# Designing a small binder for a receiver domain: a worked sequence of mutations

One leucine stands out on this target. It is a greasy side chain on a helix otherwise crowded with charge, and a binder that settles here has to satisfy both characters at once. The target is a response regulator receiver protein from Halobacteria, a member of the family that bacteria and archaea use to relay signals by phosphorylation.

Everything below, structures and outcomes alike, is computed by a structure prediction model; no experiment has tested any of it.

Target sequence: MAPPDRIEHLLLAEDNPGDVRLTKELLKGWDRDPTVHVVSDGADALDFLHQSGEHGDAPRPDVVLLDLNLPRVDGTEVLRELDDDVRDIPVIVLSGTEPGGDKELDDLEDRVQAVAVKPLDVDVLDEVARSVQN

Starting binder, 86 residues: SEEEKLLKRLAKDPEFRELFKLLYIYYLRVKRGESEEVIEDIKEEIRSHGFKNVDEGKEYLKEKIKNPGYSDDEIFEFILKKVLSQ

Co-folded model of the target and the binder:
């Protein structure tokens, strides 16, 4: 058994209620049992991560699941606008298609820990949890 | 082909996508061995969408994709790979 990892808070940025529900259901198959925080647009995602606006008291997430297709501020813009002090939070991009088939990350690939095609495979989260320990 | 056009149309159909997600949640809960109470909760929700039971929902999926005899597990794999990942 690896040392206890520190995935206590997970931010899910996803605007489709059915995808939120399915992702939460898939997370039940994951043995970490984090508190799942949901935001439904990119502006709320930025506020949560920056602990600003209505999210001033938000906990710092240990990992972010980010759908690039968010309303108002899309996920690529979220990645571009992250302040330096939150850039080390691992981000897993959720795609509805094969990686690279939805939106291009281009110069943002260094900002992303992994790309996962929906529905979420919790093995991707296990790999990120190991990286967080280091 | 007409089959490919049908599948692309289903991939964009919000009702089909949402009903599939409910049935897939049922499948996941059963595979994980969840309690009868937890499984019954999703079965009731499937019925609230107009299905008599889960099996009727599965037959609906099979009919919509013109299923040539896929098993229950194969149906979810087929829809995931061919319909929703497009």
């Amino acid at each position: 058994m690896a040392p206890p990892d520190r995935i206590e808070h997970l931010l899910l940025a996803e605007d489709n209620p059915g995808d939120v529900r399915l992702t939460k259901e898939l997370l039940k198959g994951w043995d970490r049992d984090p508190t799942v925080h949901v935001v439904s647009d990119g502006a709320d995602a930025l506020d949560f991560l920056h602990q600003s606006g209505e999210h001033g008291d938000a906990p710092r997430p240990d990992v972010v699941l980010l759908d690039l297709n968010l309303p108002r501020v899309d996920g690529t813009e979220v990645l571009r606008e992250l302040d330096d002090d939150v850039r080390d939070i691992p981000v897993i991009v959720l795609s509805g298609t094969e990686p690279g088939g939805d939106k291009e990350l281009d110069d943002l690939e260094d900002r992303v820990q992994a790309v996962a095609v929906k529905p979420l495979d919790v093995d991707v989260l296990d790999e990120v949890a190991r990286s967080v320990q280091n | 082909s007409e089959e490919e056009k049908l599948l692309k149309r289903l991939a964009k159909d919000p009702e089909f996508r949402e009903l599939f997600k409910l049935l897939y949640i049922y499948y996941l809960r059963v595979k994980r061995g969840e309690s009868e109470e937890v499984i019954e909760d999703i079965k009731e929700e499937i019925r609230s969408h107009g299905f008599k039971n889960v099996d009727e929902g599965k037959e609906y999926l099979k009919e919509k994709i013109k299923n040539p005899g896929y098993s229950d597990d194969e149906i979810f794999e087929f829809i995931l790979k061919k319909v929703l990942s497009q």

The leucine is the target's Leu22. Around it on the target lie Gly18, Asp19, Arg21, Glu25, Leu26 and Lys28, with Lys118 and Pro119 on a nearby loop.

In the starting model, the binder's second helix does most of the work. Its Lys21 lies against the target's Gly18 and Leu22 and forms a salt bridge with Asp19. Tyr24 and Ile25 also cover Leu22, while Leu28 rests on the target's Glu25 and Leu26. Arg29 and Arg32 both pair with Glu25. From the binder's helix 3, Glu45 forms a salt bridge with the target's Arg21, and from helix 5, Leu80 sits against Pro119.

Each candidate below is built on the parent, meaning the best design so far, and replaces it only if its predicted binding is better. Try answering each question before reading on.

## 1. Glutamic acid in place of Tyr24

Thinking about glutamic acid in place of Tyr24 for the binder. Worth it?

Prediction: Not for binding; no change is expected, and the parent stays. Tyr24, on helix 2, packs against the target's Leu22, and the new glutamic acid still does. The likely reason for the level result is that this contact survives, since the carbon chain of a glutamic acid can also touch a greasy neighbor.

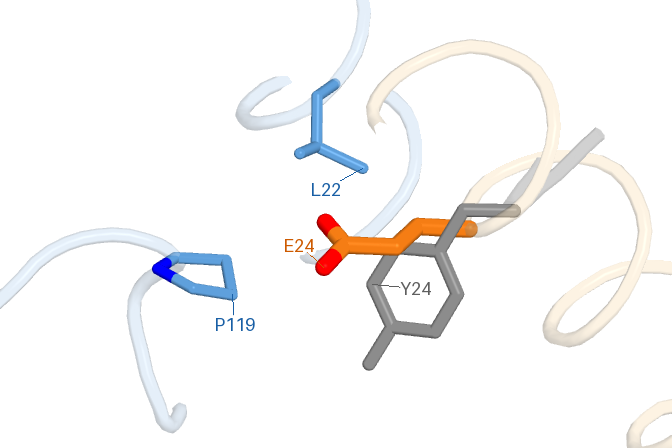
Close-up of glutamic acid in place of Tyr24, with the old side chain in gray, the new one in orange and the target's Leu22 and Pro119 in blue. Only one of the repeated predictions is pictured each time, with dashes for its possible hydrogen bonds; the description keeps to bonds found in a majority of the models.

## 2. Glutamic acid in place of Ser85

If you have time, could you check whether glutamic acid in place of Ser85 gives the target a stronger partner than the parent?

Prediction: No, an equivalent one, so the parent stays. Ser85 is near the end of helix 5, where it only grazes the target's Thr97. The glutamic acid makes no lasting contact with the target. Presumably little changes because there is so little contact to lose.

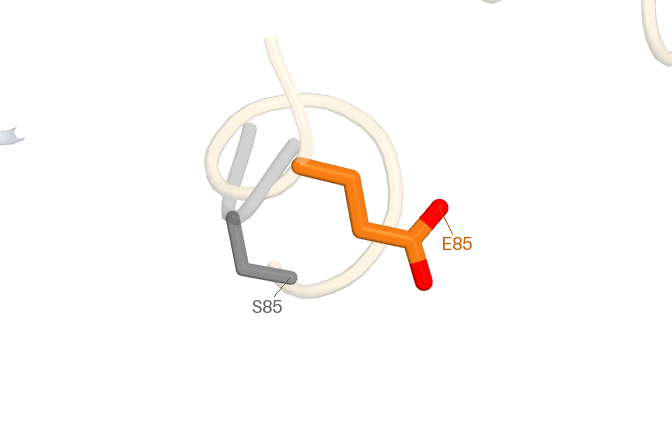
Close-up of glutamic acid in place of Ser85, with the old binder laid onto the new pose and no target residue close enough to be drawn.

## 3. Phenylalanine in place of Tyr24

I would like to ask, if you don't mind, whether phenylalanine in place of Tyr24 is bad news for the binder's hold on the target.

Prediction: No, neither good nor bad; binding is expected to stay level, and the parent is kept. This mutation removes one hydroxyl group and keeps the ring. The ring packs on the target's Leu22 before and after. The hydroxyl has no listed partner on the target, which probably explains why it isn't missed.

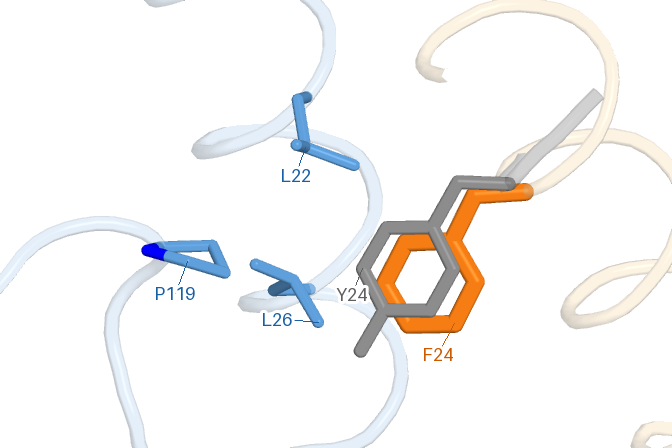
Close-up of phenylalanine in place of Tyr24, with the target's Leu22, Leu26 and Pro119.

## 4. Phenylalanine in place of Lys21

Thinking about phenylalanine in place of Lys21 for the binder. Worth it?

Prediction: Probably, yes. A plain gain in binding is predicted, and this candidate becomes the parent. Lys21, on helix 2, packs on the target's Gly18 and Leu22 and pairs with Asp19. Phenylalanine gives up the salt bridge but keeps both packing contacts. The inference is that a greasy aromatic ring suits Leu22 better than a charged chain does. The pose also shifts, and the binder's Glu34 is no longer close to the target's Glu25, a like charge, so the ring may not deserve all the credit.

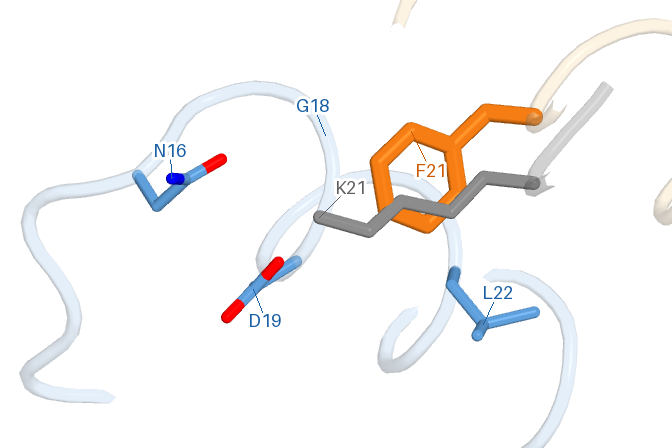
Close-up of phenylalanine in place of Lys21, with the target's Asn16, Gly18, Asp19 and Leu22.

## 5. Glutamic acid in place of Leu80 and of Lys81

Could you check, if time allows, whether glutamic acid in place of both Leu80 and Lys81 makes a stronger partner for the target than the parent?

Prediction: No, a much weaker one, and the parent stays. Both residues are on helix 5. Leu80 packs on the target's Pro119, and Lys81 skims Gly96; neither replacement keeps a steady contact. The binder's Leu84 also loses its packing on the target's Lys118. A charged side chain is probably a poor substitute for leucine against proline, but the two mutations come together and their effects can't be separated.

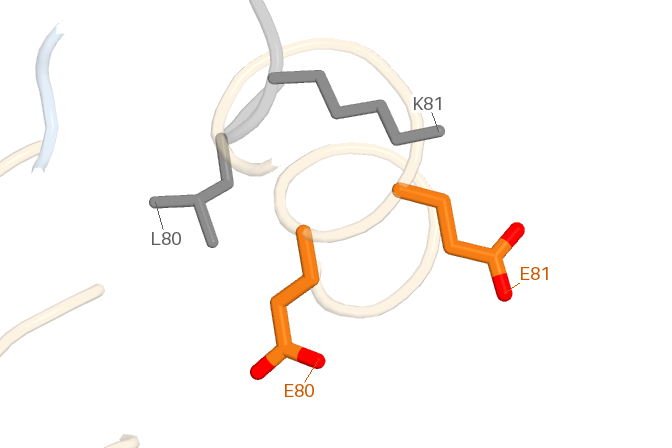
Close-up of glutamic acid in place of Leu80 and Lys81, with the old binder laid onto the new pose and no target residue close enough to be drawn.

## 6. Asparagine in place of Arg32

May I ask whether asparagine in place of Arg32 is bad news for the binding of the binder?

Prediction: Yes, it's bad news; binding is expected to be plainly weaker, and the parent stays. Arg32, toward the end of helix 2, has a salt bridge with the target's Glu25 and a hydrogen bond to that residue's backbone. Asparagine holds neither, and the binder's Leu28 loses its packing on the target's Leu26. The likely cause is that asparagine is shorter and carries no charge to offer Glu25.

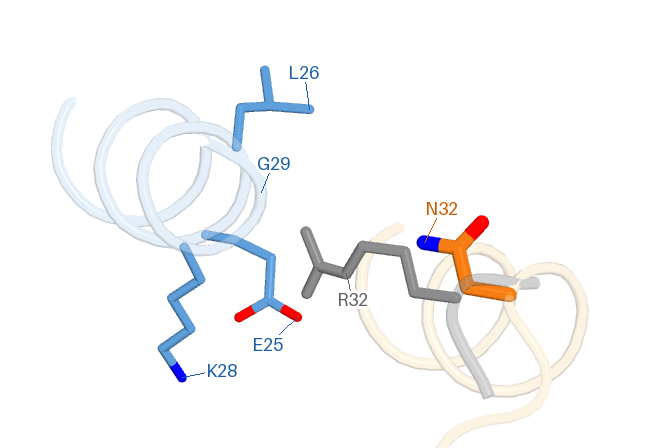
Close-up of asparagine in place of Arg32, with the target's Glu25, Leu26, Lys28 and Gly29.

## 7. Leucine in place of Phe21, phenylalanine in place of Glu45

Thinking about leucine in place of Phe21 together with phenylalanine in place of Glu45. Worth it?

Prediction: Probably not; binding is predicted to fall a long way, and the parent stays. In the parent, Phe21 covers the target's Gly18 and Leu22, and Glu45 pairs with the target's Arg21. The model can't place the new candidate reliably, so its contacts can't be read. Phenylalanine has no charge with which to answer Arg21, which may contribute, but nothing here separates the two mutations.

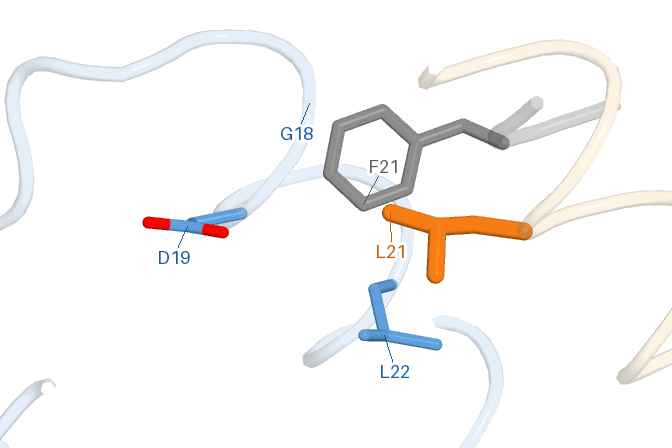
Close-up of leucine in place of Phe21, with the target's Gly18, Asp19 and Leu22.

## 8. Tyrosine in place of Leu28

Does tyrosine in place of Leu28 give the target a stronger partner than the parent?

Prediction: No, a weaker one by a plain margin, so the parent stays. Leu28, in the middle of the helix 2 contact, packs on the target's Leu26. Tyrosine packs there too and adds Glu25. Nearby, the binder's Arg32 gains packing on the target's Gly29 but loses its hydrogen bond to the backbone of Glu25. Perhaps the bulkier ring disturbs Arg32, and the extra packing doesn't make up for it.

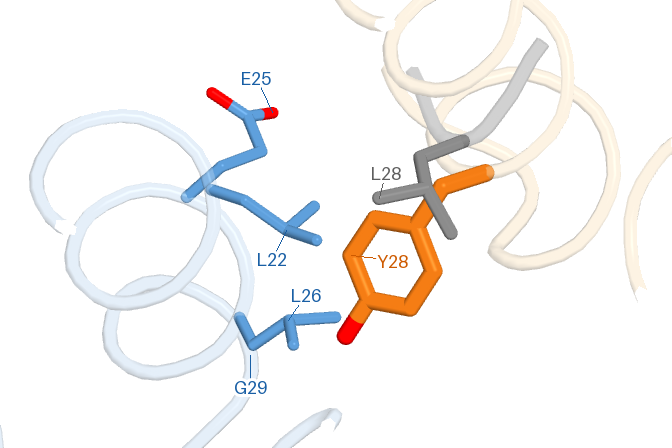
Close-up of tyrosine in place of Leu28, with the target's Leu22, Glu25, Leu26 and Gly29.

## 9. Leucine in place of Ile75

Would leucine in place of Ile75 be bad news for the binding of the binder?

Prediction: No, neither good nor bad, and the parent stays. Position 75, on helix 5, has no steady contact with the target before or after. The two side chains are equally greasy and the same size, so a level result is unsurprising.

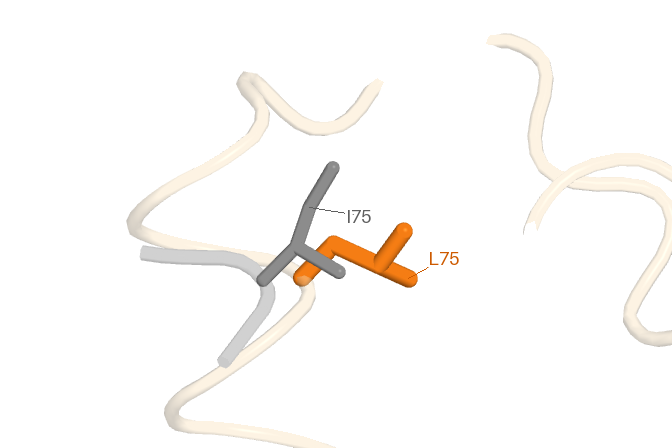
Close-up of leucine in place of Ile75, with no target residue close enough to be drawn.

## 10. Lysine in place of Phe21, asparagine in place of Arg32

Thinking about lysine in place of Phe21 along with asparagine in place of Arg32. Worth it?

Prediction: Probably not; binding is predicted to fall plainly, and the parent stays. Lys21 gains a hydrogen bond to the target's Asn16 and a salt bridge with Asp19, and still packs on Gly18, but it leaves Leu22. Asn32 loses Arg32's ties to Glu25 and merely grazes Lys28 and Gly29. Farther away, the binder's Arg17 loses its salt bridge with Asp19, and Leu80 and Leu84 come off Pro119 and Lys118. The loss of charge at position 32 likely contributes, though the pair can't be divided here.

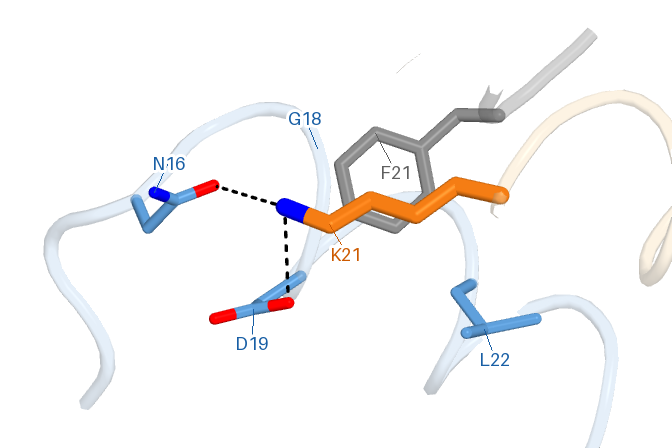
Close-up of lysine in place of Phe21, with the target's Asn16, Gly18, Asp19 and Leu22.

## 11. Glutamic acid in place of Val38

Could you check whether glutamic acid in place of Val38 gives the target a stronger partner than the parent?

Prediction: Yes, a plainly stronger partner, and it becomes the parent. Position 38, on helix 3, has no steady contact with the target either way, so any effect is indirect. Elsewhere, the binder's Ile25 gains packing on Leu22, and Arg29 is no longer close to the like-charged Arg21 and Lys28 of the target. Those changes may help, although Glu34 again comes near the target's Glu25, and the contacts don't settle the cause.

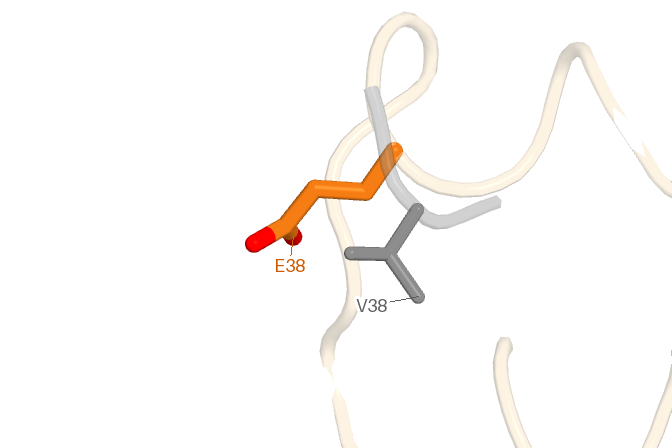
Close-up of glutamic acid in place of Val38, with no target residue close enough to be drawn.

## 12. Tyrosine in place of Phe20

I'd like to ask whether tyrosine in place of Phe20 is bad news for the binding of the binder.

Prediction: Yes, it's very bad news; a large loss is expected, and the parent stays. Phe20 is on helix 2 but has no steady contact with the target, and neither does the tyrosine. The contacts therefore don't explain the drop. The added polar hydroxyl might disturb the binder itself, but that is only a guess.

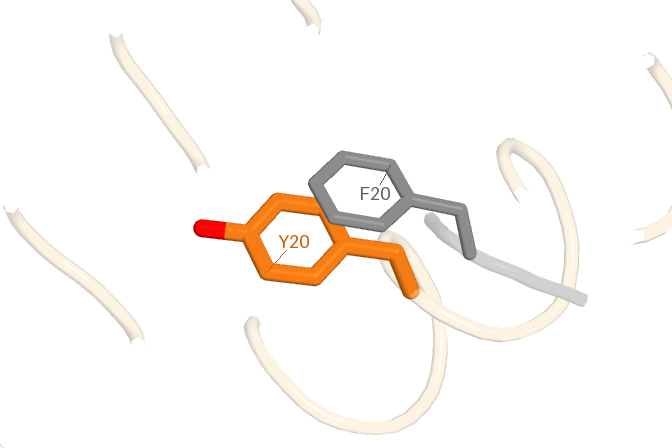
Close-up of tyrosine in place of Phe20, with no target residue close enough to be drawn.

## 13. Glutamic acid in place of Asp55

Thinking about glutamic acid in place of Asp55 for the binder. Worth it?

Prediction: Not for binding; no change is expected, and the parent stays. Position 55, on helix 4, has no steady contact with the target before or after. The mutation keeps the negative charge and lengthens the side chain slightly, which fits a level result.

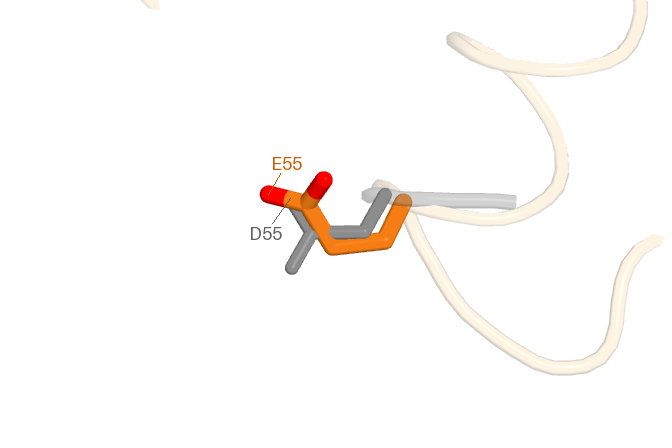
Close-up of glutamic acid in place of Asp55, with no target residue close enough to be drawn.

## 14. Alanine in place of Val54, valine in place of Phe78

Do alanine in place of Val54 and valine in place of Phe78, taken together, make a stronger partner for the target than the parent?

Prediction: Yes, a plainly stronger partner, and the pair becomes the parent. Val54 is on helix 4 and Phe78 on helix 5, and neither position has a steady contact with the target before or after. Both mutations trim a greasy side chain, which may suit the binder's own packing. The contacts show no reason for the gain, and it can't be assigned to either mutation alone.

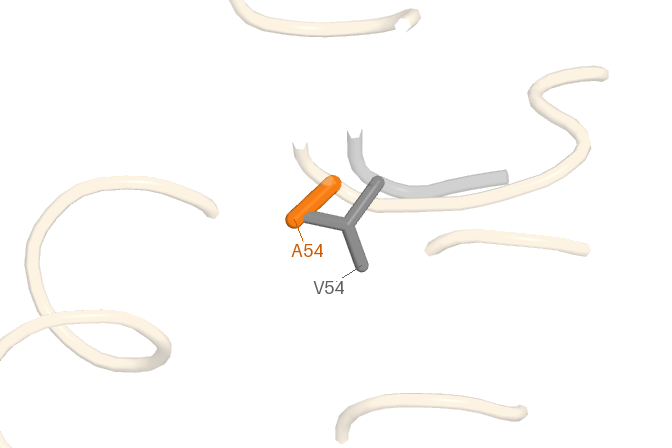
Close-up of alanine in place of Val54, with no target residue close enough to be drawn.

## 15. Threonine in place of Phe21

Is threonine in place of Phe21 bad news for the binding of the binder?

Prediction: Yes, it's bad news, with a large loss expected, and the parent stays. Phe21 packs on the target's Gly18 and Leu22. Threonine only brushes Gly18 and doesn't reach Leu22. The probable reason is size: threonine is too small to replace the ring's greasy surface.

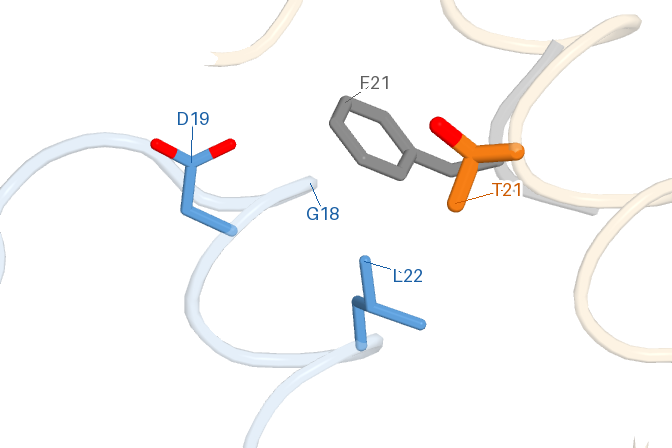
Close-up of threonine in place of Phe21, with the target's Gly18, Asp19 and Leu22.

## 16. Arginine in place of Glu45

Thinking about arginine in place of Glu45 for the binder. Worth it?

Prediction: Probably not; binding is predicted to fall by a large margin, and the parent stays. Glu45, on helix 3, forms a salt bridge with the target's Arg21. The new arginine puts a second positive charge beside it, so attraction likely turns into repulsion.

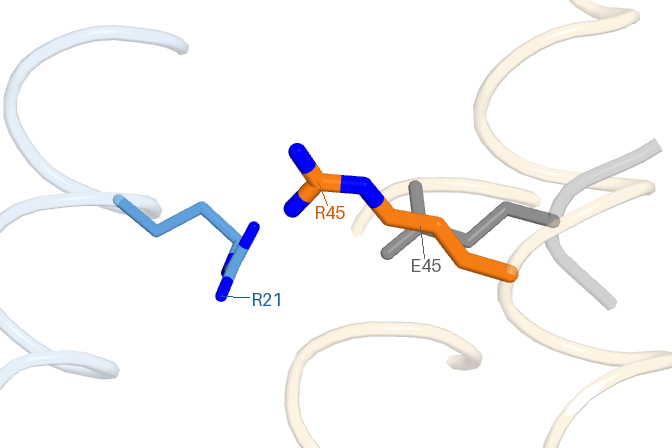
Close-up of arginine in place of Glu45, with the target's Arg21.

## 17. Asparagine in place of Phe21, alanine in place of Leu80

Could you check whether asparagine in place of Phe21, combined with alanine in place of Leu80, gives the target a stronger partner than the parent?

Prediction: No, a plainly weaker one, and the parent stays. Asn21 hydrogen-bonds to Asp19 and to the backbone of Gly18, and packs on Gly18, but loses Leu22. Ala80 just grazes Pro119. The binder's Tyr24 gains packing on Pro119 and Leu28 on Leu26, yet Arg29 loses its salt bridge with Glu25, and Arg32 its hydrogen bond to that residue's backbone. Less greasy surface at both positions may be the cause; their shares are unknown.

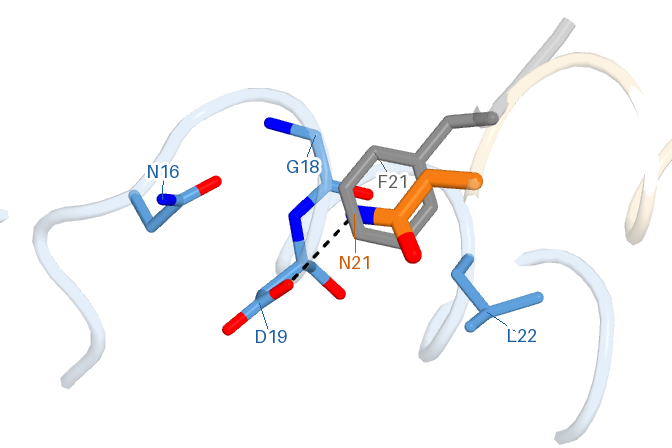
Close-up of asparagine in place of Phe21, with the target's Asn16, Gly18, Asp19 and Leu22.

## The best design

The best design is the parent from candidate 14. It differs from the start by phenylalanine in place of Lys21, glutamic acid in place of Val38, alanine in place of Val54 and valine in place of Phe78. It is predicted to bind far better than the starting design, and the model is confident of its interface.

Final binder: SEEEKLLKRLAKDPEFRELFFLLYIYYLRVKRGESEEEIEDIKEEIRSHGFKNADEGKEYLKEKIKNPGYSDDEIFEVILKKVLSQ

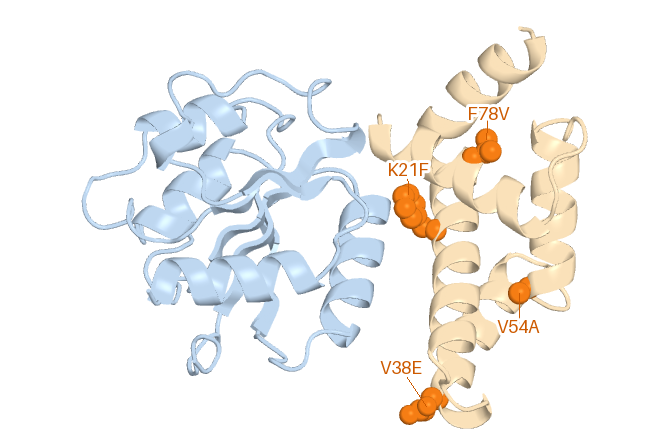
The whole final complex, with the target in pale blue, the binder in pale orange, and the side chains that differ from the start as orange spheres.

## What this target wants from a binder

The predictions favor a greasy aromatic side chain at binder position 21, against the target's Gly18 and Leu22. Phenylalanine beats lysine there, and threonine alone costs a great deal. Leucine, lysine and asparagine also fail to improve on it, though each is tested alongside a second mutation. Position 24 touches Leu22 too but is more forgiving: tyrosine, phenylalanine and glutamic acid come out level, all tested while position 21 is still lysine.

Charge should answer charge. Position 45 favors an acid facing the target's Arg21, and arginine there is to be avoided. Position 32 favors arginine, which reaches Glu25; asparagine does worse alone and also in a pair. Arg29 makes a similar pairing with Glu25 in the final model, but no mutation tests it directly.

At position 28, leucine is favored over the bulkier tyrosine. At position 80, leucine against Pro119 looks worth keeping, with less certainty, because both replacements come with a second mutation.

Finally, positions away from the interface matter as well. Glutamic acid at 38 and the trimmed pair at 54 and 78 are predicted to help, while tyrosine at 20 is predicted to hurt badly, and the contacts explain none of these clearly. A residue that doesn't touch the target still can't be assumed free to change.